**Supplementary Note: Point mutations in a three-sided test of a minibinder against a discoidin domain-containing protein**The binder covers a surface built from loops at one end of the target, a discoidin domain-containing protein from Actinomycetes. This surface mixes exposed aromatic rings, a proline and a glycine with both basic and acidic side chains, so a binder must satisfy flat, greasy patches and charges lying close together. The binder is a 91-residue helical minibinder that meets the loops mainly through its fourth and fifth helices. All structures and binding effects described here were calculated; none was measured in an experiment.

Target sequence: MDLGATTNVATLSGAAVTATYTESGYSAAALRNGVVAEKAWSNWRPGTKNTSETLTVTLPASRAVTSVKLHFWRDGANTSWAQTVRVETRSSSGTWVAASGEVTVTAASSGNPVVEVPIAATTTDAVRVVLTPYANGYVTAGELEVYAQP

Starting binder sequence: QNNLDEFARLVGPGGGAALAVMRRIMSEGRMSERNFARFRRDVARAMREARRLRGARAKEDVLQEAMDRFKRHFKDISEYDTVHDAVLAAV

A model of the two together, with the target as the first chain:
């Protein structure tokens, strides 16, 4: 085992994923089930689309987090991934601290987009990803991974 | 008696696309006549409530709450949006 290796701590017993909004029939909890190629979570809603969405991963204990990786789902012909994402971590006082700038999601013409956001190693018990959809768009995703040092 | 005729009255003359969606759902057997009657009644109630509300978001939320109870009957978000938008426009 490499002592510098990282592991996906979002799958730990006691970890949880929540979202500021979830389309009926989907679940933020499914974003940590280990299945990347599925429509596990969606923020679609009828009418006026949400212009921002936040996914939060809480961990059962503080870990030195080094990156976040979000696997989007391409929902048919729709541009159903974030235009940009940014990462924040929760401080020991319970405040949210910027851990990255805005990162543009790059998507090929086909397949499910993936974005990975490295951060300076930060000891925290929660991270969140702030998603900015395309104008009048929505976001679908299959898995949210949080990598941390052992 | 005719759920399609009564739905047409709810969405009004601008609701042709939504009526076409509901007609397709019924012709493909995706919703029973009983569930369509429930859908129509729930939507009508939500429209009355929405007319009493201030703000576009509040109206959208009330209509969404009613329509979500029948969401499995819609093939995709396009069908759902078409109906929701027509109902909202008729509010």
């Amino acid at each position: 085992m490499d002592l510098g290796a990282t592991t996906n701590v979002a799958t730990l017993s006691g970890a949880a994923v929540t979202a500021t909004y979830t389309e009926s029939g989907y679940s933020a909890a499914a974003l940590r089930n280990g299945v990347v190629a599925e429509k596990a979570w969606s923020n679609w809603r009828p009418g006026t689309k949400n212009t921002s969405e936040t996914l939060t991963v809480t961990l059962p204990a503080s870990r030195a987090v080094t990156s976040v990786k979000l696997h989007f789902w391409r929902d048919g012909a729709n541009t159903s991934w974030a235009q940009t994402v940014r990462v924040e971590t929760r401080s020991s006082s319970g405040t949210w601290v910027a851990a990255s700038g805005e990162v543009t999601v790059t998507a090929a013409s086909s397949g499910n987009p993936v974005v990975e956001v490295p951060i300076a190693a930060t000891t925290t018990d929660a991270v969140r990803v702030v998603l900015t959809p395309y104008a009048n768009g929505y976001v679908t995703a299959g898995e949210l991974e949080v990598y941390a040092q052992p | 008696q005719n759920n399609l005729d009564e739905f047409a009255r709810l969405v009004g003359p601008g609701g042709g696309a939504a009526l076409a969606v509901m007609r397709r759902i019924m012709s493909e057997g995706r919703m029973s006549e009983r569930n369509f009657a429930r859908f129509r009644r729930d939507v009508a109630r939500a429209m009355r409530e929405a007319r009493r509300l201030r703000g576009a978001r509040a109206k959208e939320d009330v209509l969404q709450e009613a329509m979500d109870r029948f969401k499995r009957h819609f093939k995709d978000i396009s069908e759902y949006d078409t109906v929701h938008d027509a109902v909202l426009a008729a509010v």

On the target, the contacted residues included Y21, E23 and S24, the stretch from W44 to N50, and Y138. In the starting design, helix 4 of the binder supplied most of the polar contacts. Binder R57 and E60 reached T48, D61 formed a salt bridge with R45, Q64 hydrogen-bonded to Y21 and lay against P46, and K71 paired with E23. On helix 5, I77 and Y80 lay against W44, D81 paired with K49, and H84 rested on P46. Each design below was made from the parent, meaning the best design up to that point, and was compared with it.

1. The first design carried I77→N on helix 5 of the binder. I77 had sat against the target's W44 and Y138. The I77→N variant is predicted to leave this binder better able to bind the target, and it became the new parent. N77 kept its contact with W44 but lost the one with Y138. The gain may reflect a polar side chain suiting this mixed surface, which has acidic E23 nearby, better than a purely greasy one.

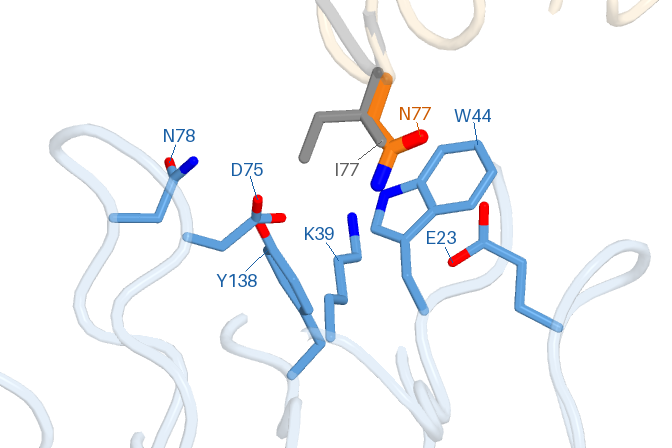
Close-up of I77→N, with the old side chain in gray, the new one in orange and target residues E23, K39, W44, D75, N78 and Y138 in blue. These views use one predicted model apiece and draw its polar contacts as dashes; only those that persist from model to model count as bonds in the text.

2. The next design combined N77→M + Y80→E, both on helix 5. In the parent, N77 touched W44 of the target, and Y80 lay across W44 and P46. With N77→M + Y80→E, binding was computed to come out far weaker than for the parent, which was kept. The model could not place either new side chain with confidence, so no contacts can be read for them. Replacing an aromatic ring with a charged chain beside W44 and P46 is a plausible cause, but the two mutations were not separated.

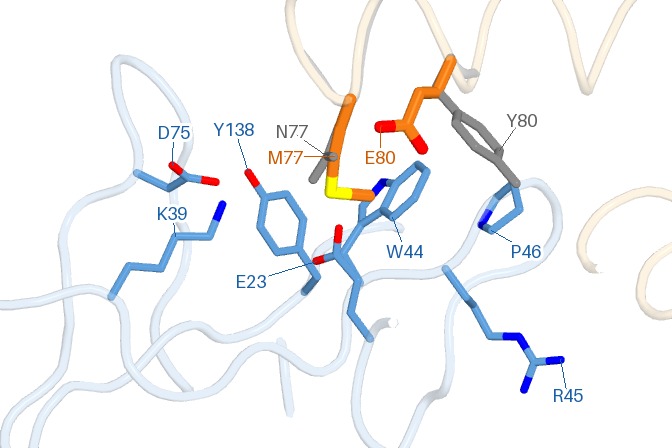
Close-up of N77→M + Y80→E laid onto the pose of the earlier design, with target residues E23, K39, W44, R45, P46, D75 and Y138.

3. This design changed H84→K, near the end of helix 5. H84 had rested on the target's P46. H84→K, when placed in the parent, was predicted to shift binding to the target strongly and unfavorably, and the parent stayed as it was. K84 had no reliably modelled position. A likely reason is that lysine gives up a flat ring that suited proline and brings a positive charge close to the target's own R45.

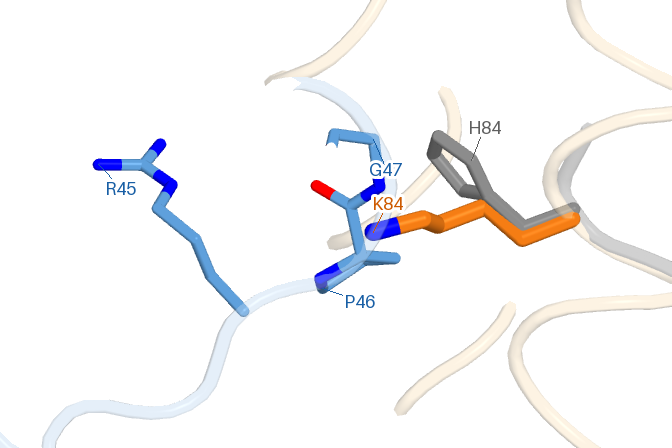
Close-up of H84→K laid onto the pose of the earlier design, with target residues R45, P46 and G47.

4. The same position was then changed by H84→F, again replacing a histidine that lay against P46. The H84→F variant is expected to leave this binder better able to bind the target, and it became the new parent. F84 covered both P46 and G47. Elsewhere, binder D81 gained a hydrogen bond to W44, while R57 lost one to N50. The wider contact suggests that an uncharged, greasy aromatic ring suits this patch of proline and glycine.

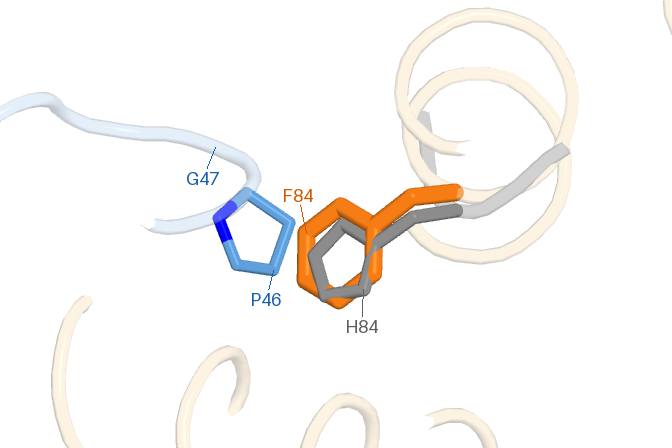
Close-up of H84→F, with target residues P46 and G47.

5. The next design carried T82→I on helix 5. T82 made no lasting contact with the target. With T82→I, binding was predicted to come out stronger than for the parent, and the mutation was carried forward. I82 did not touch the target either. Elsewhere, N77 gained a hydrogen bond to E23, and D81 lost its hydrogen bond to W44. The contacts do not directly explain the improvement; any effect of I82 would have to be indirect.

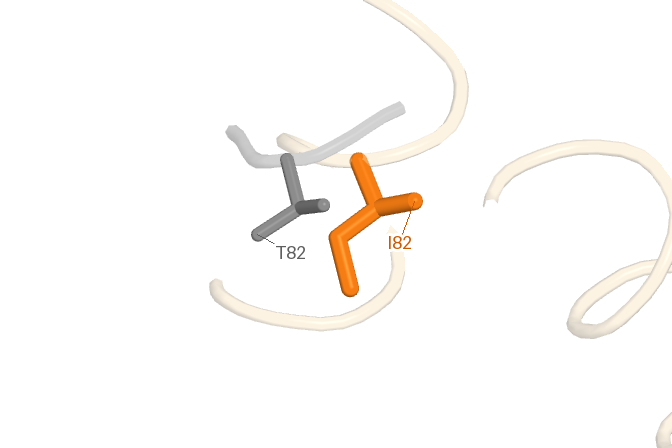
Close-up of T82→I, where no target residue is close enough to be drawn.

6. Two mutations on helix 4 came next, R57→W + D68→Q. R57 lay along R45 of the target despite their like charges, and its side chain hydrogen-bonded to the backbone of T48. D68 made only marginal contact with S24. R57→W + D68→Q, when placed in the parent, was computed to shift binding to the target unfavorably, and the parent was retained. W57 lay against R45 and T48 but lost the hydrogen bond to the T48 backbone, and Q68 made no stable contact. K71 gained contact with W44, N77 with Y138, and D81 a hydrogen bond to W44. Against this, D61 lost its salt bridge with R45, and Q64 its hydrogen bonds to Y21 and R45. The loss of polar contacts around R45 may have outweighed the added aromatic surface, though the share of each mutation is unknown.

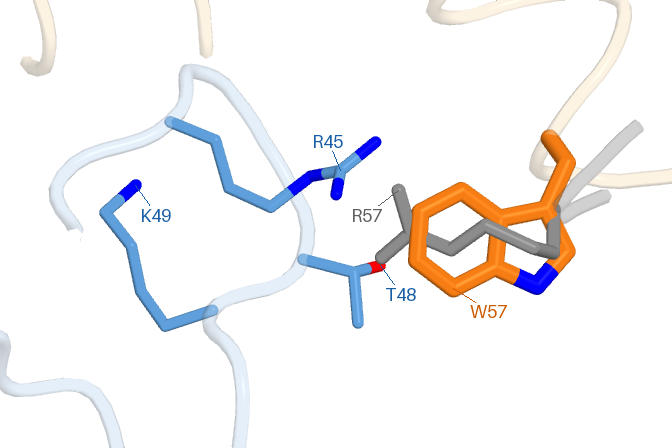
Close-up of R57→W, with target residues R45, T48 and K49.

7. This design paired E60→W on helix 4 with F84→G on helix 5. E60 had hydrogen-bonded to T48 through both the backbone and the side chain of that target residue, while F84 covered P46 and G47. The E60→W + F84→G variant is thought, on the model's evidence, to leave this binder far less able to bind the target, and the parent was kept. Neither new residue was placed with confidence. The design gave up a hydrogen-bonding acid and, at position 84, an entire aromatic side chain; either loss could account for the result.

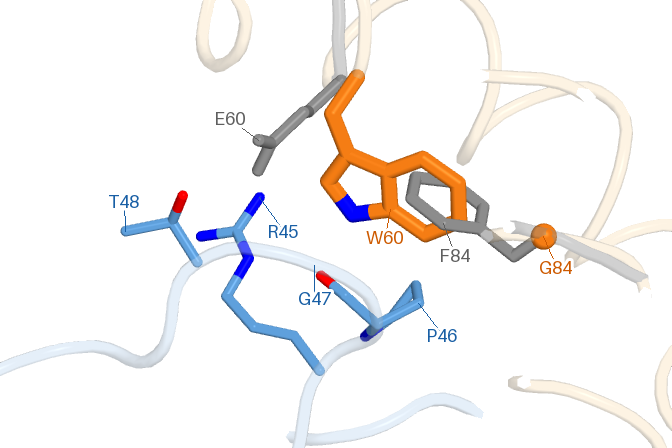
Close-up of E60→W + F84→G laid onto the pose of the earlier design, with target residues R45, P46, G47 and T48.

8. The mutation here was K71→V, on helix 4. K71 formed a salt bridge with the target's E23, lay alongside it, and hydrogen-bonded to the backbone of S24. With K71→V, binding was predicted to come out far weaker than for the parent, which remained in place. V71 made no stable contact with the target. D81 gained a hydrogen bond to W44, but Q64 lost its hydrogen bonds to Y21 and R45. The simplest inference is that valine, short and uncharged, cannot replace lysine's pairing with acidic E23.

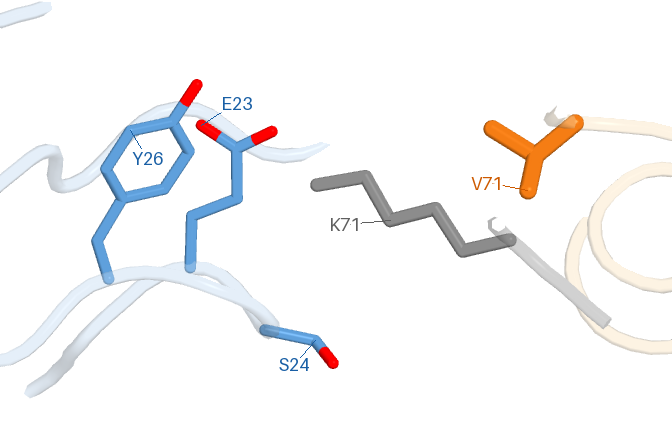
Close-up of K71→V, with target residues E23, S24 and Y26.

9. On helix 5, D81→I was tried. In the parent, D81 lay against W44 of the target; in the starting design it had also paired with K49. D81→I, when placed in the parent, was predicted to shift binding to the target strongly and unfavorably, and the parent did not change. I81 had no trustworthy position in the model. A likely contributor is the loss of a negative charge in a region where the target presents basic K49.

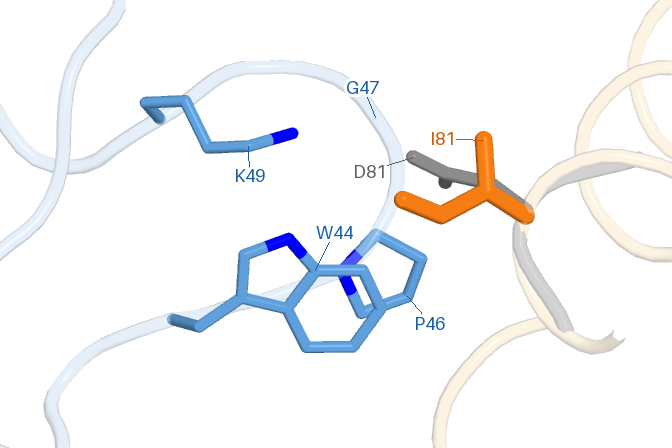
Close-up of D81→I laid onto the pose of the earlier design, with target residues W44, P46, G47 and K49.

10. Two more helix 4 mutations were combined, Q64→M + D68→E. Q64 hydrogen-bonded to Y21 and R45 and lay against P46, while D68 only grazed S24. The Q64→M + D68→E variant is predicted to leave this binder less able to bind the target, so the parent was kept. M64 still lay against R45 and P46 but made no hydrogen bonds, whereas E68 gained one to S24. K71 moved onto W44, losing its packing against E23 and its hydrogen bond to the S24 backbone. Methionine's inability to replace glutamine's polar contacts may have contributed, although D68→E cannot be ruled out as a cause.

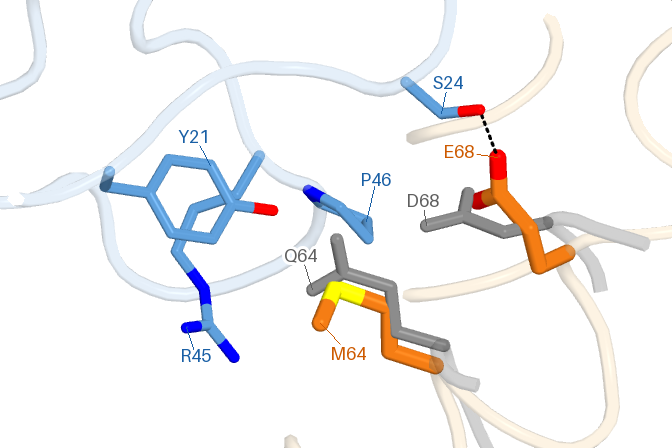
Close-up of Q64→M + D68→E, with target residues Y21, S24, R45 and P46.

11. The next design joined N3→Y on helix 1 with N77→P on helix 5. N3 made no lasting contact with the target; N77 hydrogen-bonded to E23 and lay against W44. With N3→Y + N77→P, binding was computed to come out about equal to the parent, which was retained. Y3 also stayed clear of the target. P77 touched W44 and Y138 but lost the hydrogen bond to E23. D81 gained a hydrogen bond to W44, while Q64 lost those to Y21 and R45, and K71 no longer lay against E23. These gains and losses may roughly have cancelled.

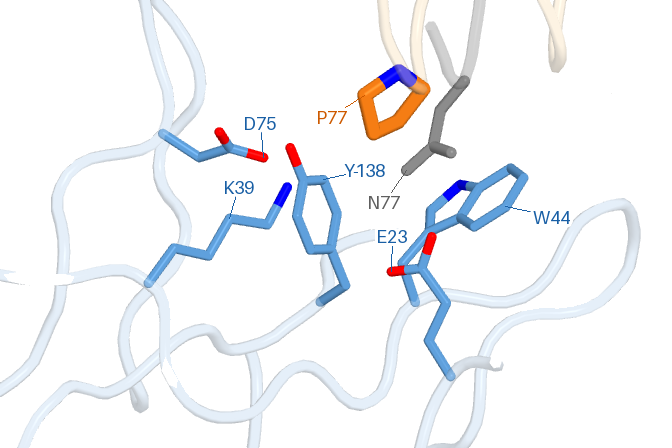
Close-up of N77→P, with target residues E23, K39, W44, D75 and Y138.

12. This design combined F70→Y on helix 4 with N77→H on helix 5. F70 had no stable contact with the target, and N77 had the same contacts with E23 and W44 as before. F70→Y + N77→H, when placed in the parent, was predicted to shift binding to the target favorably, and both mutations were carried forward. Y70 still made no target contact. H77 kept the hydrogen bond to E23 and lay against E23, W44 and Y138. A ring that is both polar and aromatic plausibly suits this mixed pocket, but a contribution from F70→Y was not tested separately.

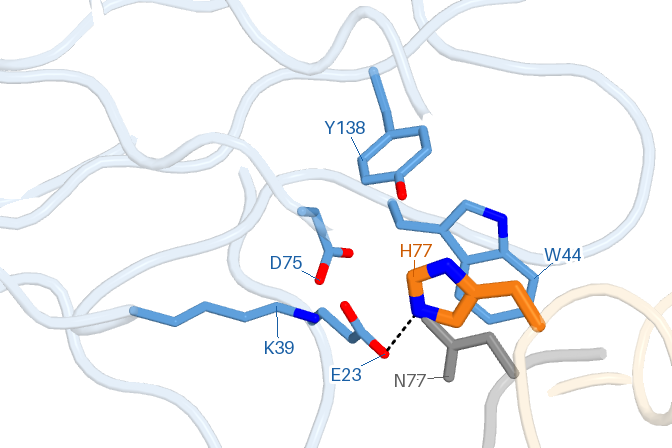
Close-up of N77→H, with target residues E23, K39, W44, D75 and Y138.

13. Attention moved to helix 3 with E49→R. E49 made no lasting contact with the target. The E49→R variant is thought, from the computed comparison, to leave this binder just as able to bind the target, and the parent was kept. R49 made no stable contact either, which fits the absence of a clear effect even though the charge was reversed.

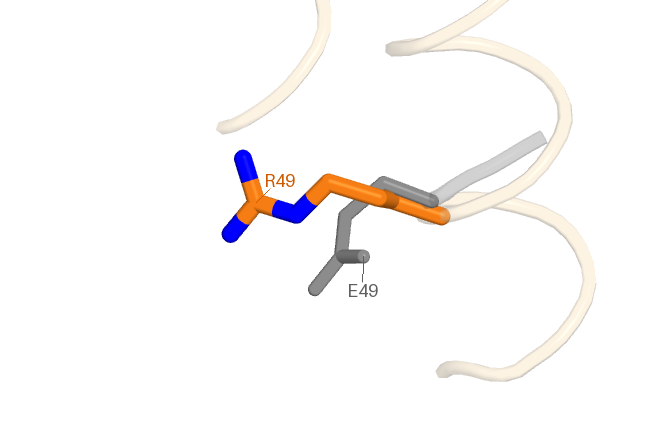
Close-up of E49→R, where no target residue is close enough to be drawn.

14. Also on helix 3, R40→L replaced a charged residue that had no stable contact with the target. With R40→L, binding was predicted to come out about equal to the parent, which stayed in place. L40 remained out of contact, so removing this charge probably left the interface largely undisturbed.

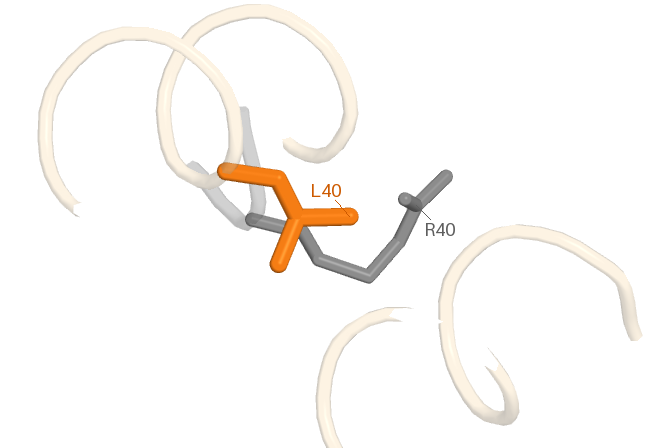
Close-up of R40→L, where no target residue is close enough to be drawn.

15. V43→I, a small increase in size on helix 3, was made at another residue without lasting target contact. V43→I, when placed in the parent, was predicted to leave binding to the target where it was, and the parent was unchanged. I43 did not reach the target. D81 lost its hydrogen bond to the backbone of G47, a change that I43's own contacts do not explain and that came with no clear predicted cost.

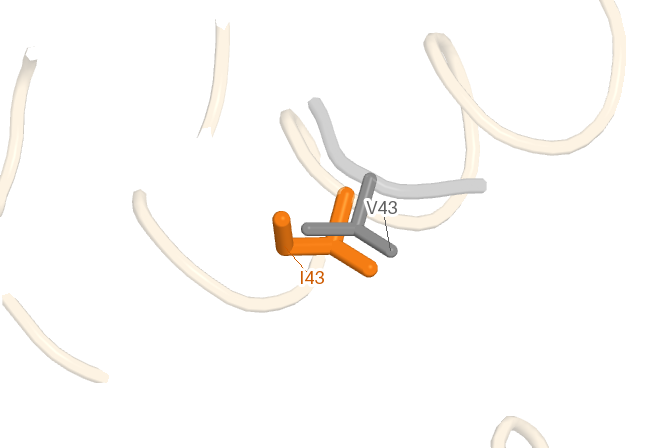
Close-up of V43→I, where no target residue is close enough to be drawn.

16. This design combined N35→D on helix 3 with A56→R on helix 4. Neither N35 nor A56 had a stable contact with the target. The N35→D + A56→R variant is predicted to leave this binder just as able to bind the target, and the parent was retained. D35 made no contact, but R56 hydrogen-bonded to T48, and neighboring R57 gained a hydrogen bond to N50. One possible reason for the lack of benefit is that T48 was already well served by R57 and E60.

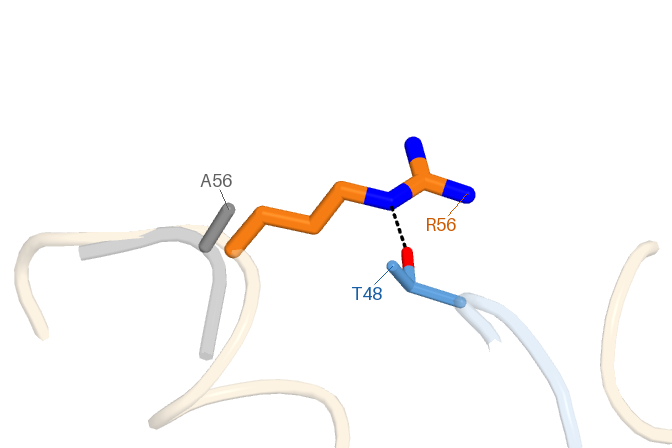
Close-up of A56→R, with target residue T48.

The best design overall was therefore the parent established by F70→Y + N77→H. It differs from the starting binder by F70→Y, I77→H, T82→I and H84→F, and is predicted to bind far more strongly than that starting point, through an interface modelled with confidence.

Final binder sequence: QNNLDEFARLVGPGGGAALAVMRRIMSEGRMSERNFARFRRDVARAMREARRLRGARAKEDVLQEAMDRYKRHFKDHSEYDIVFDAVLAAV

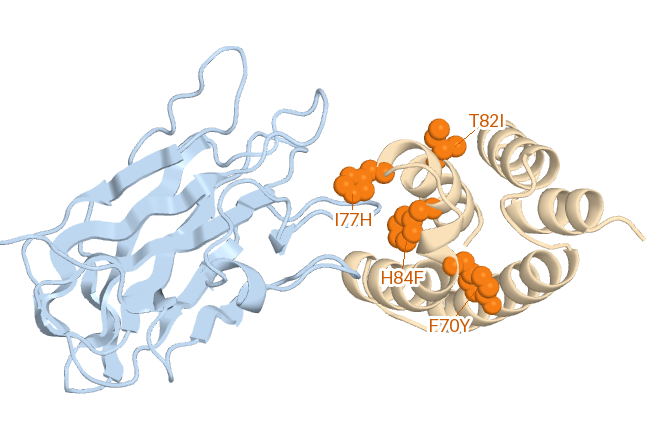
The whole final complex, with the target in pale blue, the binder in pale orange and the side chains that differ from the start shown as orange spheres.

Taken together, the predictions favor a binder that matches each part of this loop surface with its own chemistry. Position 84, over P46 and G47, calls for an aromatic ring: phenylalanine was preferred to histidine, lysine was strongly disfavored, and glycine fared badly in a design that also changed E60. Position 77, beside E23, W44 and Y138, favors a side chain that is polar and able to lie against aromatic rings. Asparagine was preferred to isoleucine there, and histidine did better still, although it arrived with F70→Y.

Charge matters just as much. Lysine at 71 answers E23, and its replacement by valine was predicted to be very costly. Aspartate at 81, near W44 and K49, should likewise be kept rather than exchanged for a greasy residue. The polar contacts of R57, E60 and Q64 with T48, R45 and Y21 also appear worth preserving, as does the ring of Y80 over W44 and P46, but these four positions were changed only alongside others, so the evidence is less direct.

Positions 40, 43 and 49, away from the target, tolerated single mutations with little predicted change. Distance does not guarantee neutrality, however, since T82→I was predicted to help without touching the target. Nor does an extra contact guarantee a gain, as the added arginine at 56 showed. The predictions therefore favor protecting the matched charges and rings first, and avoiding changes that place a positive charge over P46 or strip the charge from positions 71 and 81.